Interviewer: This site sets acidic side chains close to exposed tryptophans, so a binder has to answer negative charge and cover aromatic surface at once. The target is a bacterial lipocalin-like domain-containing protein, the binder a nanobody. Everything said here about structure or binding is a computer prediction; none of it has been measured at the bench. Residues are numbered sequentially along each chain, not by an antibody scheme.

Target sequence: MGPATMRKVMVCAAALAMALGSAVDAQAQDPSHRFGKWQMESDNPPPFINIMTYEPWGDGGMSITVESTNARGQDNAWGYDTMFDGEFREVWGQENAQTAVEWVNERTTRISNMRNGRVTQVIINTLSEDGNTISNEYVRLDENGKITGVGHAVYRRISQ

Starting nanobody: QVQLVESGGGLVRPGGSLRLSCAASGSIDSIYKMGWYRQAPGKQRELVARITDSGSTYYADSVKGRFTISRDNAKNAVYLQMNSLKPEDTAVYYCNAIIKVSTYRRYWGQGTQVTVSS

In silico complex, binder last:
Amino acid sequence: MGPATMRKVMVCAAALAMALGSAVDAQAQDPSHRFGKWQMESDNPPPFINIMTYEPWGDGGMSITVESTNARGQDNAWGYDTMFDGEFREVWGQENAQTAVEWVNERTTRISNMRNGRVTQVIINTLSEDGNTISNEYVRLDENGKITGVGHAVYRRISQ
Amino acid sequence: QVQLVESGGGLVRPGGSLRLSCAASGSIDSIYKMGWYRQAPGKQRELVARITDSGSTYYADSVKGRFTISRDNAKNAVYLQMNSLKPEDTAVYYCNAIIKVSTYRRYWGQGTQVTVSS
């Protein structure tokens, strides 16, 4: 029981510390720093555009709307709401889709995208220190939870 | 084709009241949420109030306690009761909604002017 017992104690302590840290960070963490409109940086020519809008939702939560136009000029919108509590909520504008969001730290959230009952993607969403850029790392998962790819996008703030 | 039509704007003295109305028309499958934004000259458009299909509401801090949003699902309409109006409330007010026809899109009204002046 030597190293394994030490490892179990360390895991439990780490989990408790992360839970306590998450609760404290959630109260200190402020979604209002993300509020506004954000345009995806892209080399795709017009009419392509992707706009992410963050707005208040509930008491201390956030509503996310993504509005896009593809290369053929076809418009689409989808979105979801979160209390940053790790609870899955429906994504309107997508079928059989749910999203959960939780704080990682004061500038970074983890976004878990579920499709048809399985998490298929995790996004690490990071607000820059100056508050004007959001970096998304898109981590794709297969049915066994293995990472199959990582994508990247940058959004630049276009309005508060 | 979906259209949002606002009404009820106008000129009112400080302390007065106005009621804005917005109705969505056209072939509409569903409306997720409706709300009001405003834009004063030289300023960015800001969210004033919003109501979801379940009735959950949001109000900007600057209007809490003075403005009330409500929704009539049968008429596809949203209303903004604006009481205790201040000169700082002067703006063009825009109706906004997330509406599904075949897919969801955000729609905007043309705007209605509200002027609060003595």

Interviewer: How does the starting nanobody meet that surface?

Designer: In the model, its Arg50 in CDR2 pairs with the target's Glu55, and its Arg106 in CDR3 pairs with the target's Glu67. Binder residues Tyr32 in CDR1, and Ile98 and Tyr104 in CDR3, pack against the target's Trp92. Tyr104 also shares a backbone-to-backbone hydrogen bond with the target's Ala77. Lys33 in CDR1 hydrogen-bonds to Ser63, and Tyr58 in CDR2 rests on Pro56. This is the first reference.

Interviewer: The first candidate carries two CDR3 substitutions, isoleucine 98 to valine and tyrosine 104 to phenylalanine. How does it look for binding?

Designer: Unremarkable; predicted binding is about unchanged, so the reference stays. Val98 still packs on the target's Trp92, as Ile98 did. Phe104 also keeps Trp92, but its backbone hydrogen bond moves from Ala77 to Gly93 as the whole pose shifts. Both replacements stay hydrophobic, which may be why little changes.

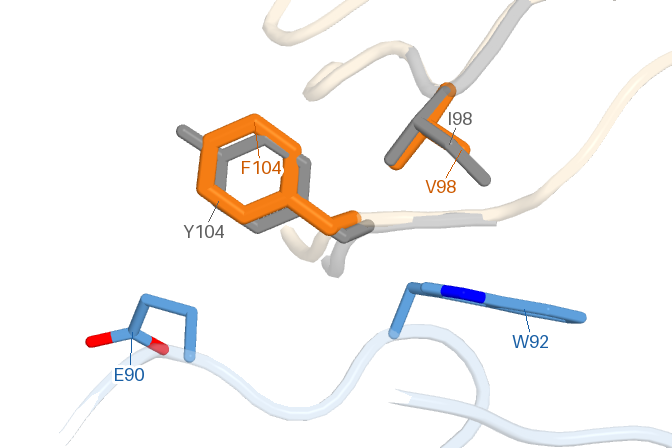
Isoleucine 98 to valine and tyrosine 104 to phenylalanine, with the old binder (gray side chains) laid onto the new pose (orange side chains), near Glu90 and Trp92 of the target (blue). Each close-up shows one of several predicted models, with close polar atoms joined by dashes; only those that persist from model to model count as bonds in the text.

Interviewer: Next, tyrosine 58 to lysine in CDR2 with tyrosine 104 to serine in CDR3. Would you expect the pair to destabilise the binder–target complex?

Designer: Yes, the complex is predicted to be less stable, and the reference stays. Tyr58 had packed on the target's Pro56, and Tyr104 on Ala77, Trp92 and Gly93. The model cannot place this variant reliably, so its new contacts are unknown. Serine is too small to replace tyrosine's aromatic surface, a plausible part of the loss, but the two substitutions can't be separated.

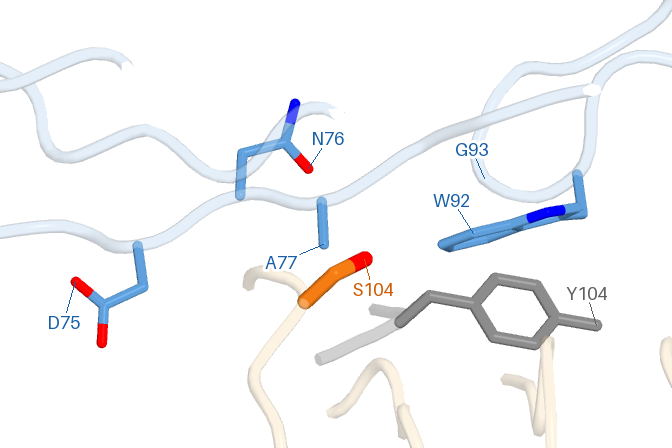
Tyrosine 104 to serine, with target residues Asp75, Asn76, Ala77, Trp92 and Gly93.

Interviewer: Lysine 33 to arginine, in CDR1, comes alone. Will the target be bound less tightly?

Designer: No, much more tightly, by prediction, and this candidate becomes the reference. Lys33 had only a hydrogen bond to the target's Ser63. Arg33 keeps that, adds one to Thr65 and forms a salt bridge with Glu55. Arg106 reaches Glu55 too, while Leu47 loses its packing there. Arginine can make more hydrogen bonds than lysine while keeping the positive charge, which probably suits this acidic, polar patch.

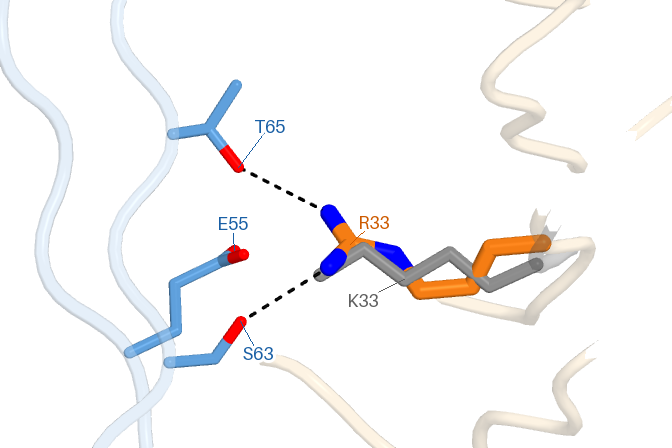
Lysine 33 to arginine, with target residues Glu55, Ser63 and Thr65.

Interviewer: On that reference, tyrosine 32 to tryptophan in CDR1 joins arginine 50 to phenylalanine in CDR2. Does the variant lose affinity for the target?

Designer: Yes, a large loss of affinity is predicted, so the reference is unchanged. Tyr32 had packed on the target's Trp92, while Arg50 had paired with Glu55 and hydrogen-bonded to the backbone of Pro56. The variant has no dependable modelled pose. Phenylalanine cannot supply arginine's positive charge beside Glu55, a likely contributor, though the tryptophan's share is unknown.

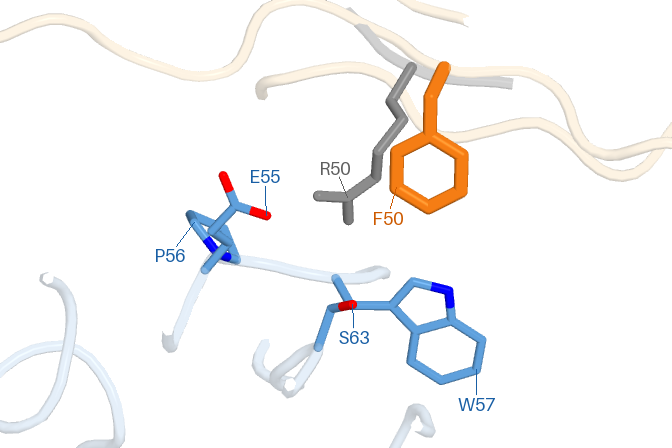
Arginine 50 to phenylalanine, with target residues Glu55, Pro56, Trp57 and Ser63.

Interviewer: Now aspartate 29 to arginine in CDR1, with tyrosine 58 to aspartate in CDR2. Does this weaken or strengthen binding to the target?

Designer: It strengthens it, according to the prediction, and both substitutions carry forward. Residue 29 has no steady target contact before or after. Tyr58 had packed on the target's Pro56 and Trp57; Asp58 keeps Trp57 and hydrogen-bonds to the backbone of Gly58. There are costs: Arg33 loses Thr65, Arg106 loses Glu67, and the binder's Asp61 now lies near the target's Asp59, like charge against like. Swapping a negative charge for a positive one at 29 may help against an acidic target, but nothing isolates it.

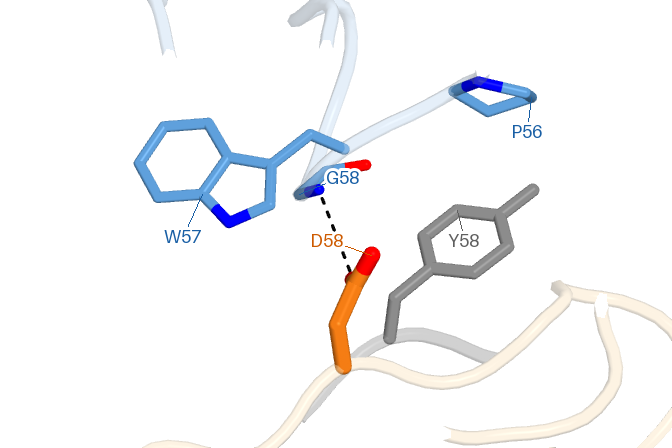
Tyrosine 58 to aspartate, with target residues Pro56, Trp57 and Gly58.

Interviewer: How does tyrosine 32 to phenylalanine in CDR1, paired with arginine 105 to lysine in CDR3, look for binding?

Designer: Poor; binding is predicted to deteriorate, and the reference stays. Yet Phe32 still packs on the target's Trp92, and Lys105 keeps both the packing and the salt bridge that Arg105 had with Asp75. Elsewhere, Arg50 trades the backbone of Pro56 for Ser63, and Tyr104 no longer packs on Ala77. These contacts don't clearly explain the drop.

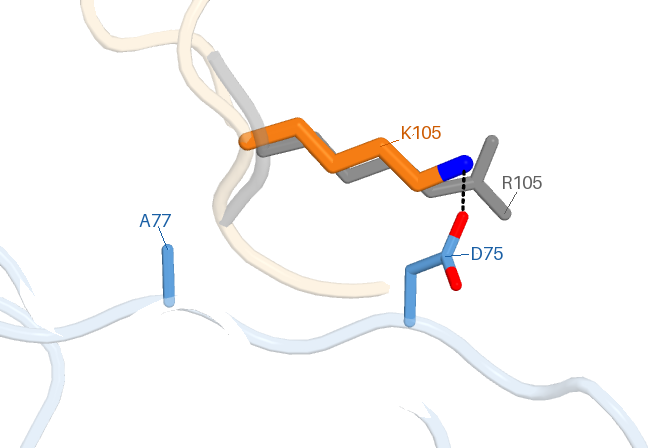
Arginine 105 to lysine, with target residues Asp75 and Ala77.

Interviewer: Aspartate 58 to serine in CDR2 comes with isoleucine 98 to glycine in CDR3. Would that destabilise the complex?

Designer: Yes, the complex is predicted to be strongly destabilised, and the reference holds. Asp58 had packed on the target's Trp57 and bonded to the backbone of Gly58; Ile98 had covered Trp92. The variant's pose is too uncertain to read. Glycine has no side chain with which to cover Trp92, so lost hydrophobic contact is a reasonable suspect, with serine's part unresolved.

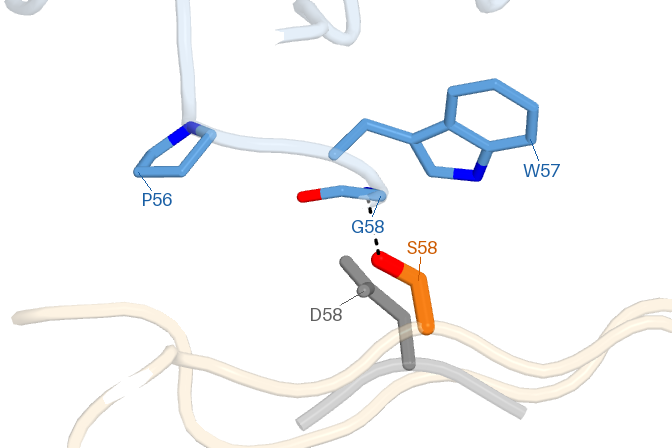
Aspartate 58 to serine, with target residues Pro56, Trp57 and Gly58.

Interviewer: Two CDR3 neighbours change next: tyrosine 104 to tryptophan and arginine 105 to leucine. Will the target be bound less tightly?

Designer: Yes, far less tightly, the prediction says, so the reference remains. Trp104 keeps the backbone bond to the target's Ala77 and the packing on Gly93, but loses the packing on Ala77 and Trp92. Leu105 packs on Asp75 and Asn76 without Arg105's salt bridge to Asp75. The lost cover over Trp92 may matter, though the pair gives no way to divide the blame.

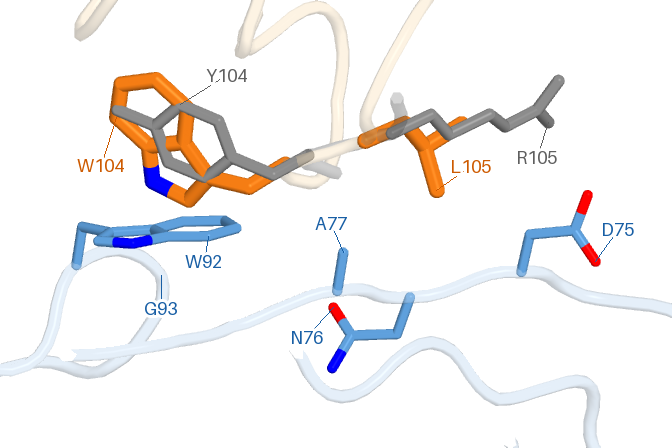
Tyrosine 104 to tryptophan and arginine 105 to leucine, with target residues Asp75, Asn76, Ala77, Trp92 and Gly93.

Interviewer: Tyrosine 32 to phenylalanine returns, this time with tyrosine 104 to histidine in CDR3. Does this variant lose affinity?

Designer: Yes, it is predicted to lose a great deal, and the reference is kept. Phe32 still packs on the target's Trp92. His104 keeps the backbone bond to Ala77 and the packing on Trp92 and Gly93, giving up only its packing on Ala77. The larger change is at Arg50, which leaves Glu55 and the backbone of Pro56 for Asp81 and Trp57. Losing the charge pair with Glu55 may contribute.

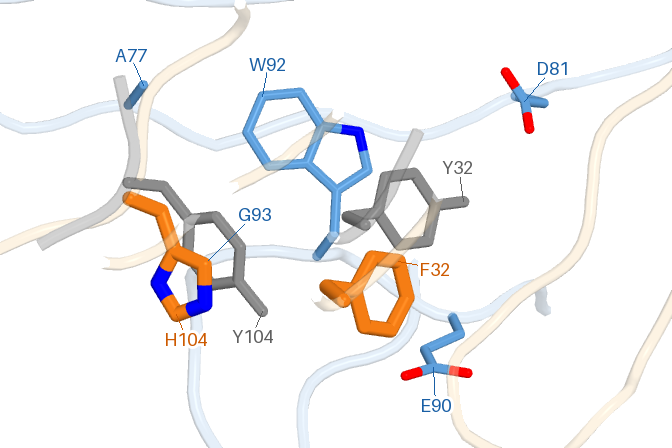
Tyrosine 104 to histidine and tyrosine 32 to phenylalanine, with target residues Ala77, Asp81, Glu90, Trp92 and Gly93.

Interviewer: Aspartate 58 to asparagine in CDR2, with arginine 105 to valine in CDR3: does that weaken or strengthen binding?

Designer: Strengthens, by prediction, and both substitutions join the reference. Asp58 had packed on the target's Trp57 and bonded to the backbone of Gly58; Asn58 keeps Trp57 and bonds to the backbone of Pro56 instead. Val105 still packs on Asp75 but gives up Arg105's salt bridge. Arg33 regains Thr65, Arg50 gains Ser63, and the clash of charge between Asp61 and the target's Asp59 eases. Neutral asparagine may suit this acidic area better than aspartate, but the gain belongs to the pair.

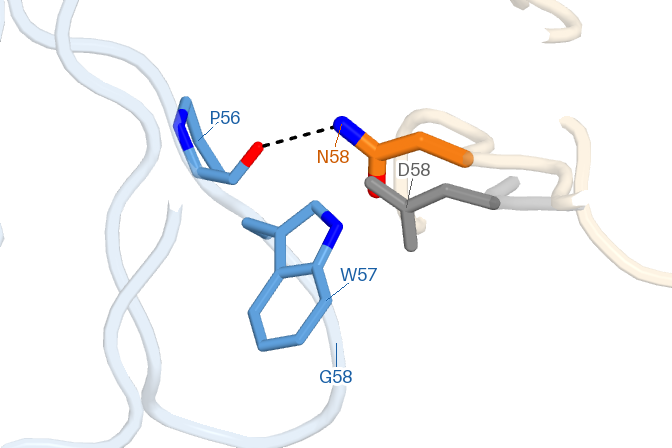
Aspartate 58 to asparagine, with target residues Pro56, Trp57 and Gly58.

Interviewer: How does asparagine 58 to alanine, on its own, look for binding?

Designer: Poor; a large deterioration is predicted, and Asn58 stays in the reference. Asn58 had bonded to the backbone of the target's Pro56 and packed on Trp57. Ala58 makes only marginal contact with either, and Arg33 loses Thr65. Alanine's short, nonpolar side chain cannot make that hydrogen bond, which probably accounts for part of the loss.

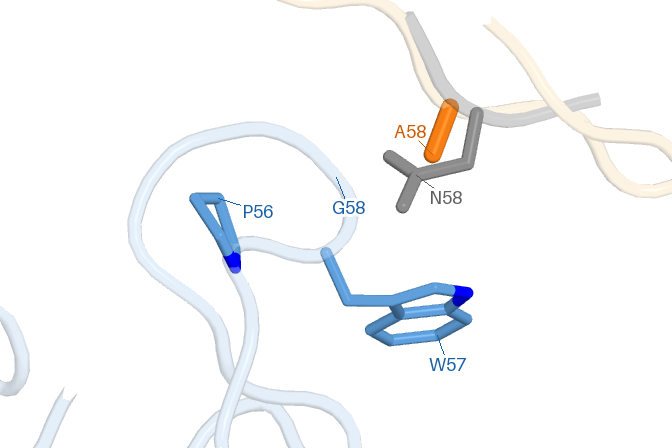
Asparagine 58 to alanine, with target residues Pro56, Trp57 and Gly58.

Interviewer: Tyrosine 32 to leucine in CDR1 is also a single substitution. Would you expect it to destabilise the complex?

Designer: Yes, strongly, in the prediction, so Tyr32 stays. Leu32 still packs on the target's Trp92, as Tyr32 did, but it lacks an aromatic ring, which may make it a poorer partner for tryptophan. The surroundings rearrange too: Arg33 swaps Thr65 for Ser63 and Asp81, and Asn58 loses its bond to the backbone of Pro56.

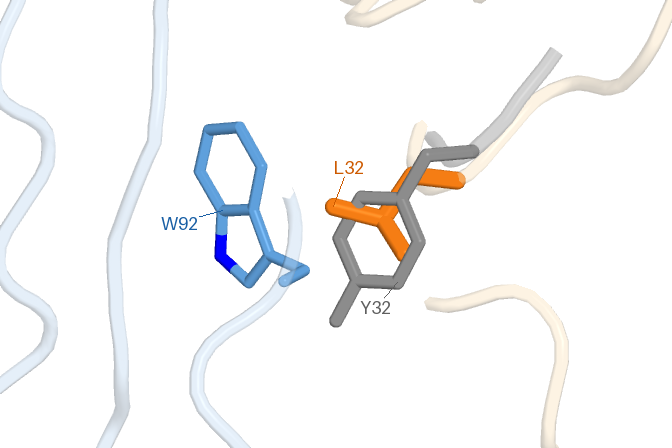
Tyrosine 32 to leucine, with target residue Trp92.

Interviewer: Asparagine 58 to arginine in CDR2 comes with arginine 106 to valine in CDR3. Will the target be bound less tightly?

Designer: Yes, less tightly, as modelled, and the reference stands. Arg58 packs on the target's Trp57 but loses Asn58's bond to the backbone of Pro56. Val106 still packs on Glu67 but, being uncharged, cannot keep Arg106's salt bridge there. That lost charge pair is a likely cost, though the two substitutions aren't tested apart.

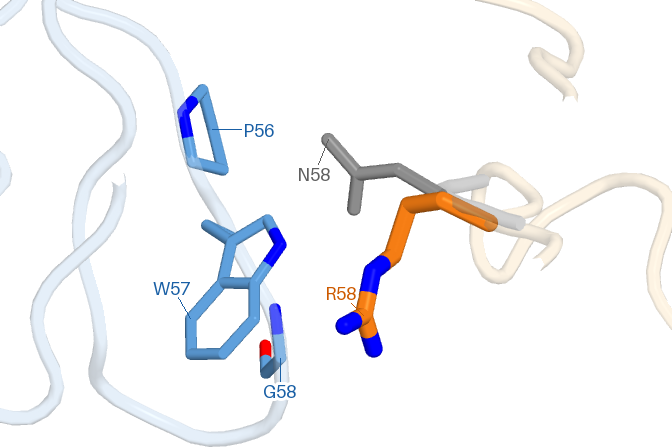
Asparagine 58 to arginine, with target residues Pro56, Trp57 and Gly58.

Interviewer: In CDR3, valine 105 to threonine is combined with arginine 106 to lysine. Does the variant lose affinity?

Designer: Yes, a large loss is predicted, and the reference is unchanged. Val105 had packed on the target's Asp75, and Arg106 had packed on and paired with Glu67. No reliable pose emerges for the variant. Since lysine keeps the positive charge, charge alone doesn't explain the result, and the contacts offer nothing further.

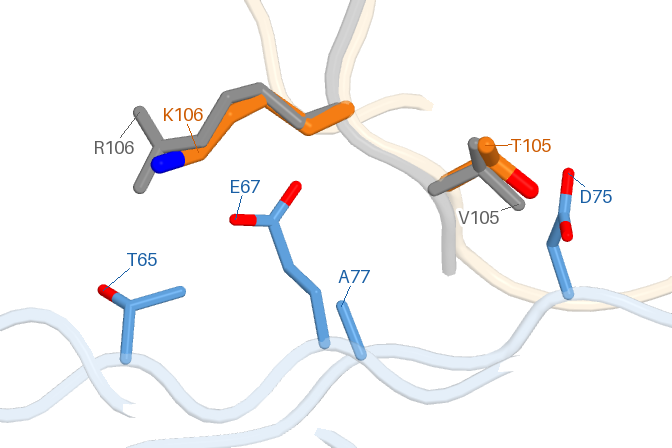
Arginine 106 to lysine and valine 105 to threonine, laid onto the earlier design's pose, with target residues Thr65, Glu67, Asp75 and Ala77.

Interviewer: Arginine 33 to glutamine in CDR1, with asparagine 58 to tyrosine in CDR2: does that weaken or strengthen binding?

Designer: It weakens it, by prediction, so neither is adopted. Arg33 had bonded to the target's Thr65; Gln33 holds no steady contact. Tyr58 packs on Pro56 and Trp57 but loses Asn58's bond to the backbone of Pro56, a bond Arg50 now makes instead. Glutamine also lacks arginine's charge, which may hurt near acidic residues, but this pair can't show how much.

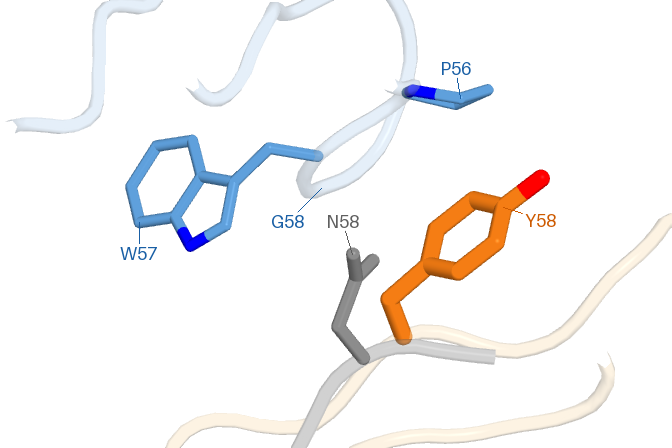
Asparagine 58 to tyrosine in the candidate that also changes arginine 33, with target residues Pro56, Trp57 and Gly58.

Interviewer: How does asparagine 58 to glutamine in CDR2, together with tyrosine 104 to arginine in CDR3, look for binding?

Designer: Poor; binding is predicted to deteriorate badly, and the reference stays. Asn58 had served Pro56 and Trp57 of the target, while Tyr104 had packed on Trp92 and Gly93 and shared a backbone bond with Ala77. The variant's pose can't be trusted. Arginine replaces an aromatic ring with a charged chain, which may suit Trp92 less well; glutamine's effect stays hidden.

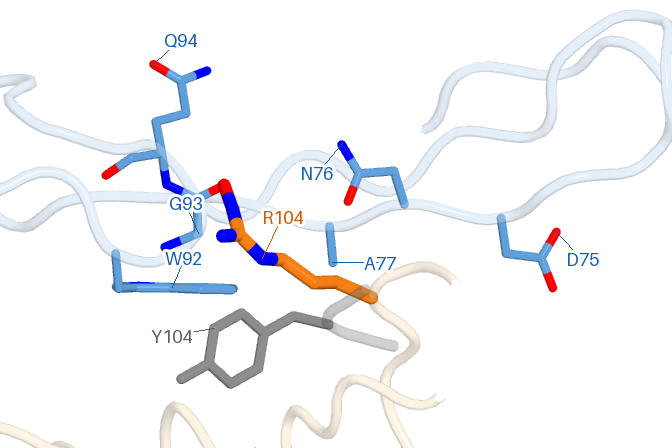
Tyrosine 104 to arginine, with target residues Asp75, Asn76, Ala77, Trp92, Gly93 and Gln94.

Interviewer: Tyrosine 32 to leucine appears again, now with arginine 106 to histidine in CDR3. Would this destabilise the complex?

Designer: Yes, a strong destabilisation is predicted, and the reference holds. Tyr32 had packed on the target's Trp92, and Arg106 had paired with Glu67. The variant has no trustworthy pose. Leucine 32 alone already carries a large predicted penalty, so histidine's own effect can't be read from this candidate.

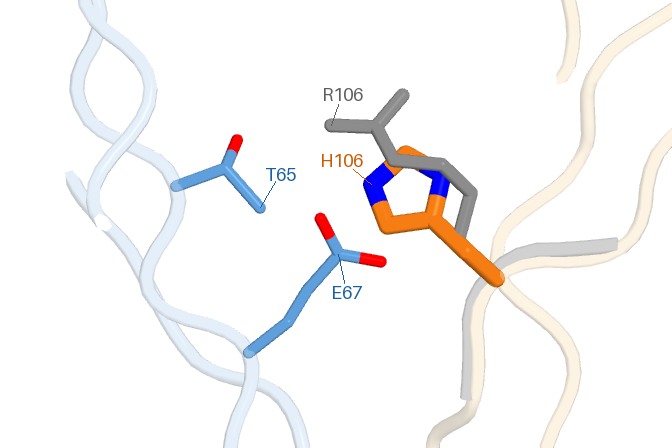
Arginine 106 to histidine, laid onto the earlier design's pose, with target residues Thr65 and Glu67.

Interviewer: And asparagine 58 to tyrosine alone. Will the target be bound less tightly?

Designer: Yes, less tightly, the prediction says, so Asn58 stays. Tyr58 packs on the target's Pro56 but loses Asn58's packing on Trp57 and its bond to the Pro56 backbone. Arg50 takes up that backbone bond but drops Ser63, and Gln44 loses the backbone of Gln160. Tyrosine's bulk may fit less well here than compact, polar asparagine.

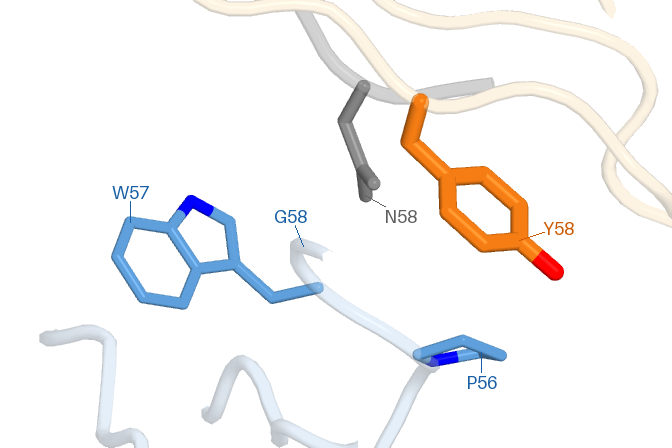
Asparagine 58 to tyrosine as a single substitution, with target residues Pro56, Trp57 and Gly58.

Interviewer: Which design is the overall best?

Designer: The reference holding four substitutions from the start: aspartate 29 to arginine, lysine 33 to arginine, tyrosine 58 to asparagine and arginine 105 to valine. Its predicted binding is far better than the starting design's, and its modelled interface is confident.

Best design: QVQLVESGGGLVRPGGSLRLSCAASGSIRSIYRMGWYRQAPGKQRELVARITDSGSTNYADSVKGRFTISRDNAKNAVYLQMNSLKPEDTAVYYCNAIIKVSTYVRYWGQGTQVTVSS

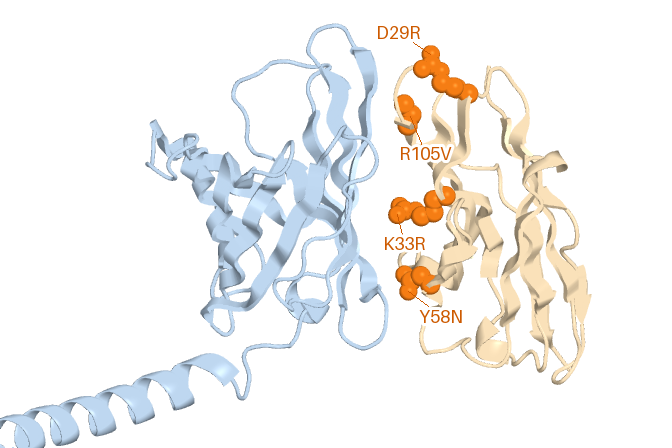
The whole complex, with the target in pale blue, the binder in pale orange, and the side chains that differ from the start as orange spheres.

Interviewer: What does this target want from a binder?

Designer: The predictions favor positive charge facing the acidic residues and aromatic or hydrophobic cover over Trp92. At 33, arginine clearly beats lysine. Arg50 pairs with Glu55 and Arg106 with Glu67; every candidate that replaces either does worse, though always alongside another substitution.

At 32, keep tyrosine: leucine alone is heavily penalised, and phenylalanine appears only in losing pairs. At 104, tyrosine is the safe choice. Phenylalanine, paired with valine 98, is about neutral, while serine, tryptophan, histidine and arginine all sit in losing pairs. At 98, isoleucine or valine seems to serve, and glycine is a risk.

At 58, the predictions favor a compact side chain that can hydrogen-bond, with asparagine the best found. Alanine and tyrosine each lose on their own, so neither small size nor aromatic bulk is enough. At 105, valine belongs to a winning pair despite losing a salt bridge, so charge there looks dispensable. Arginine 29 also arrives in a winning pair, but touches nothing steadily, so its value remains open.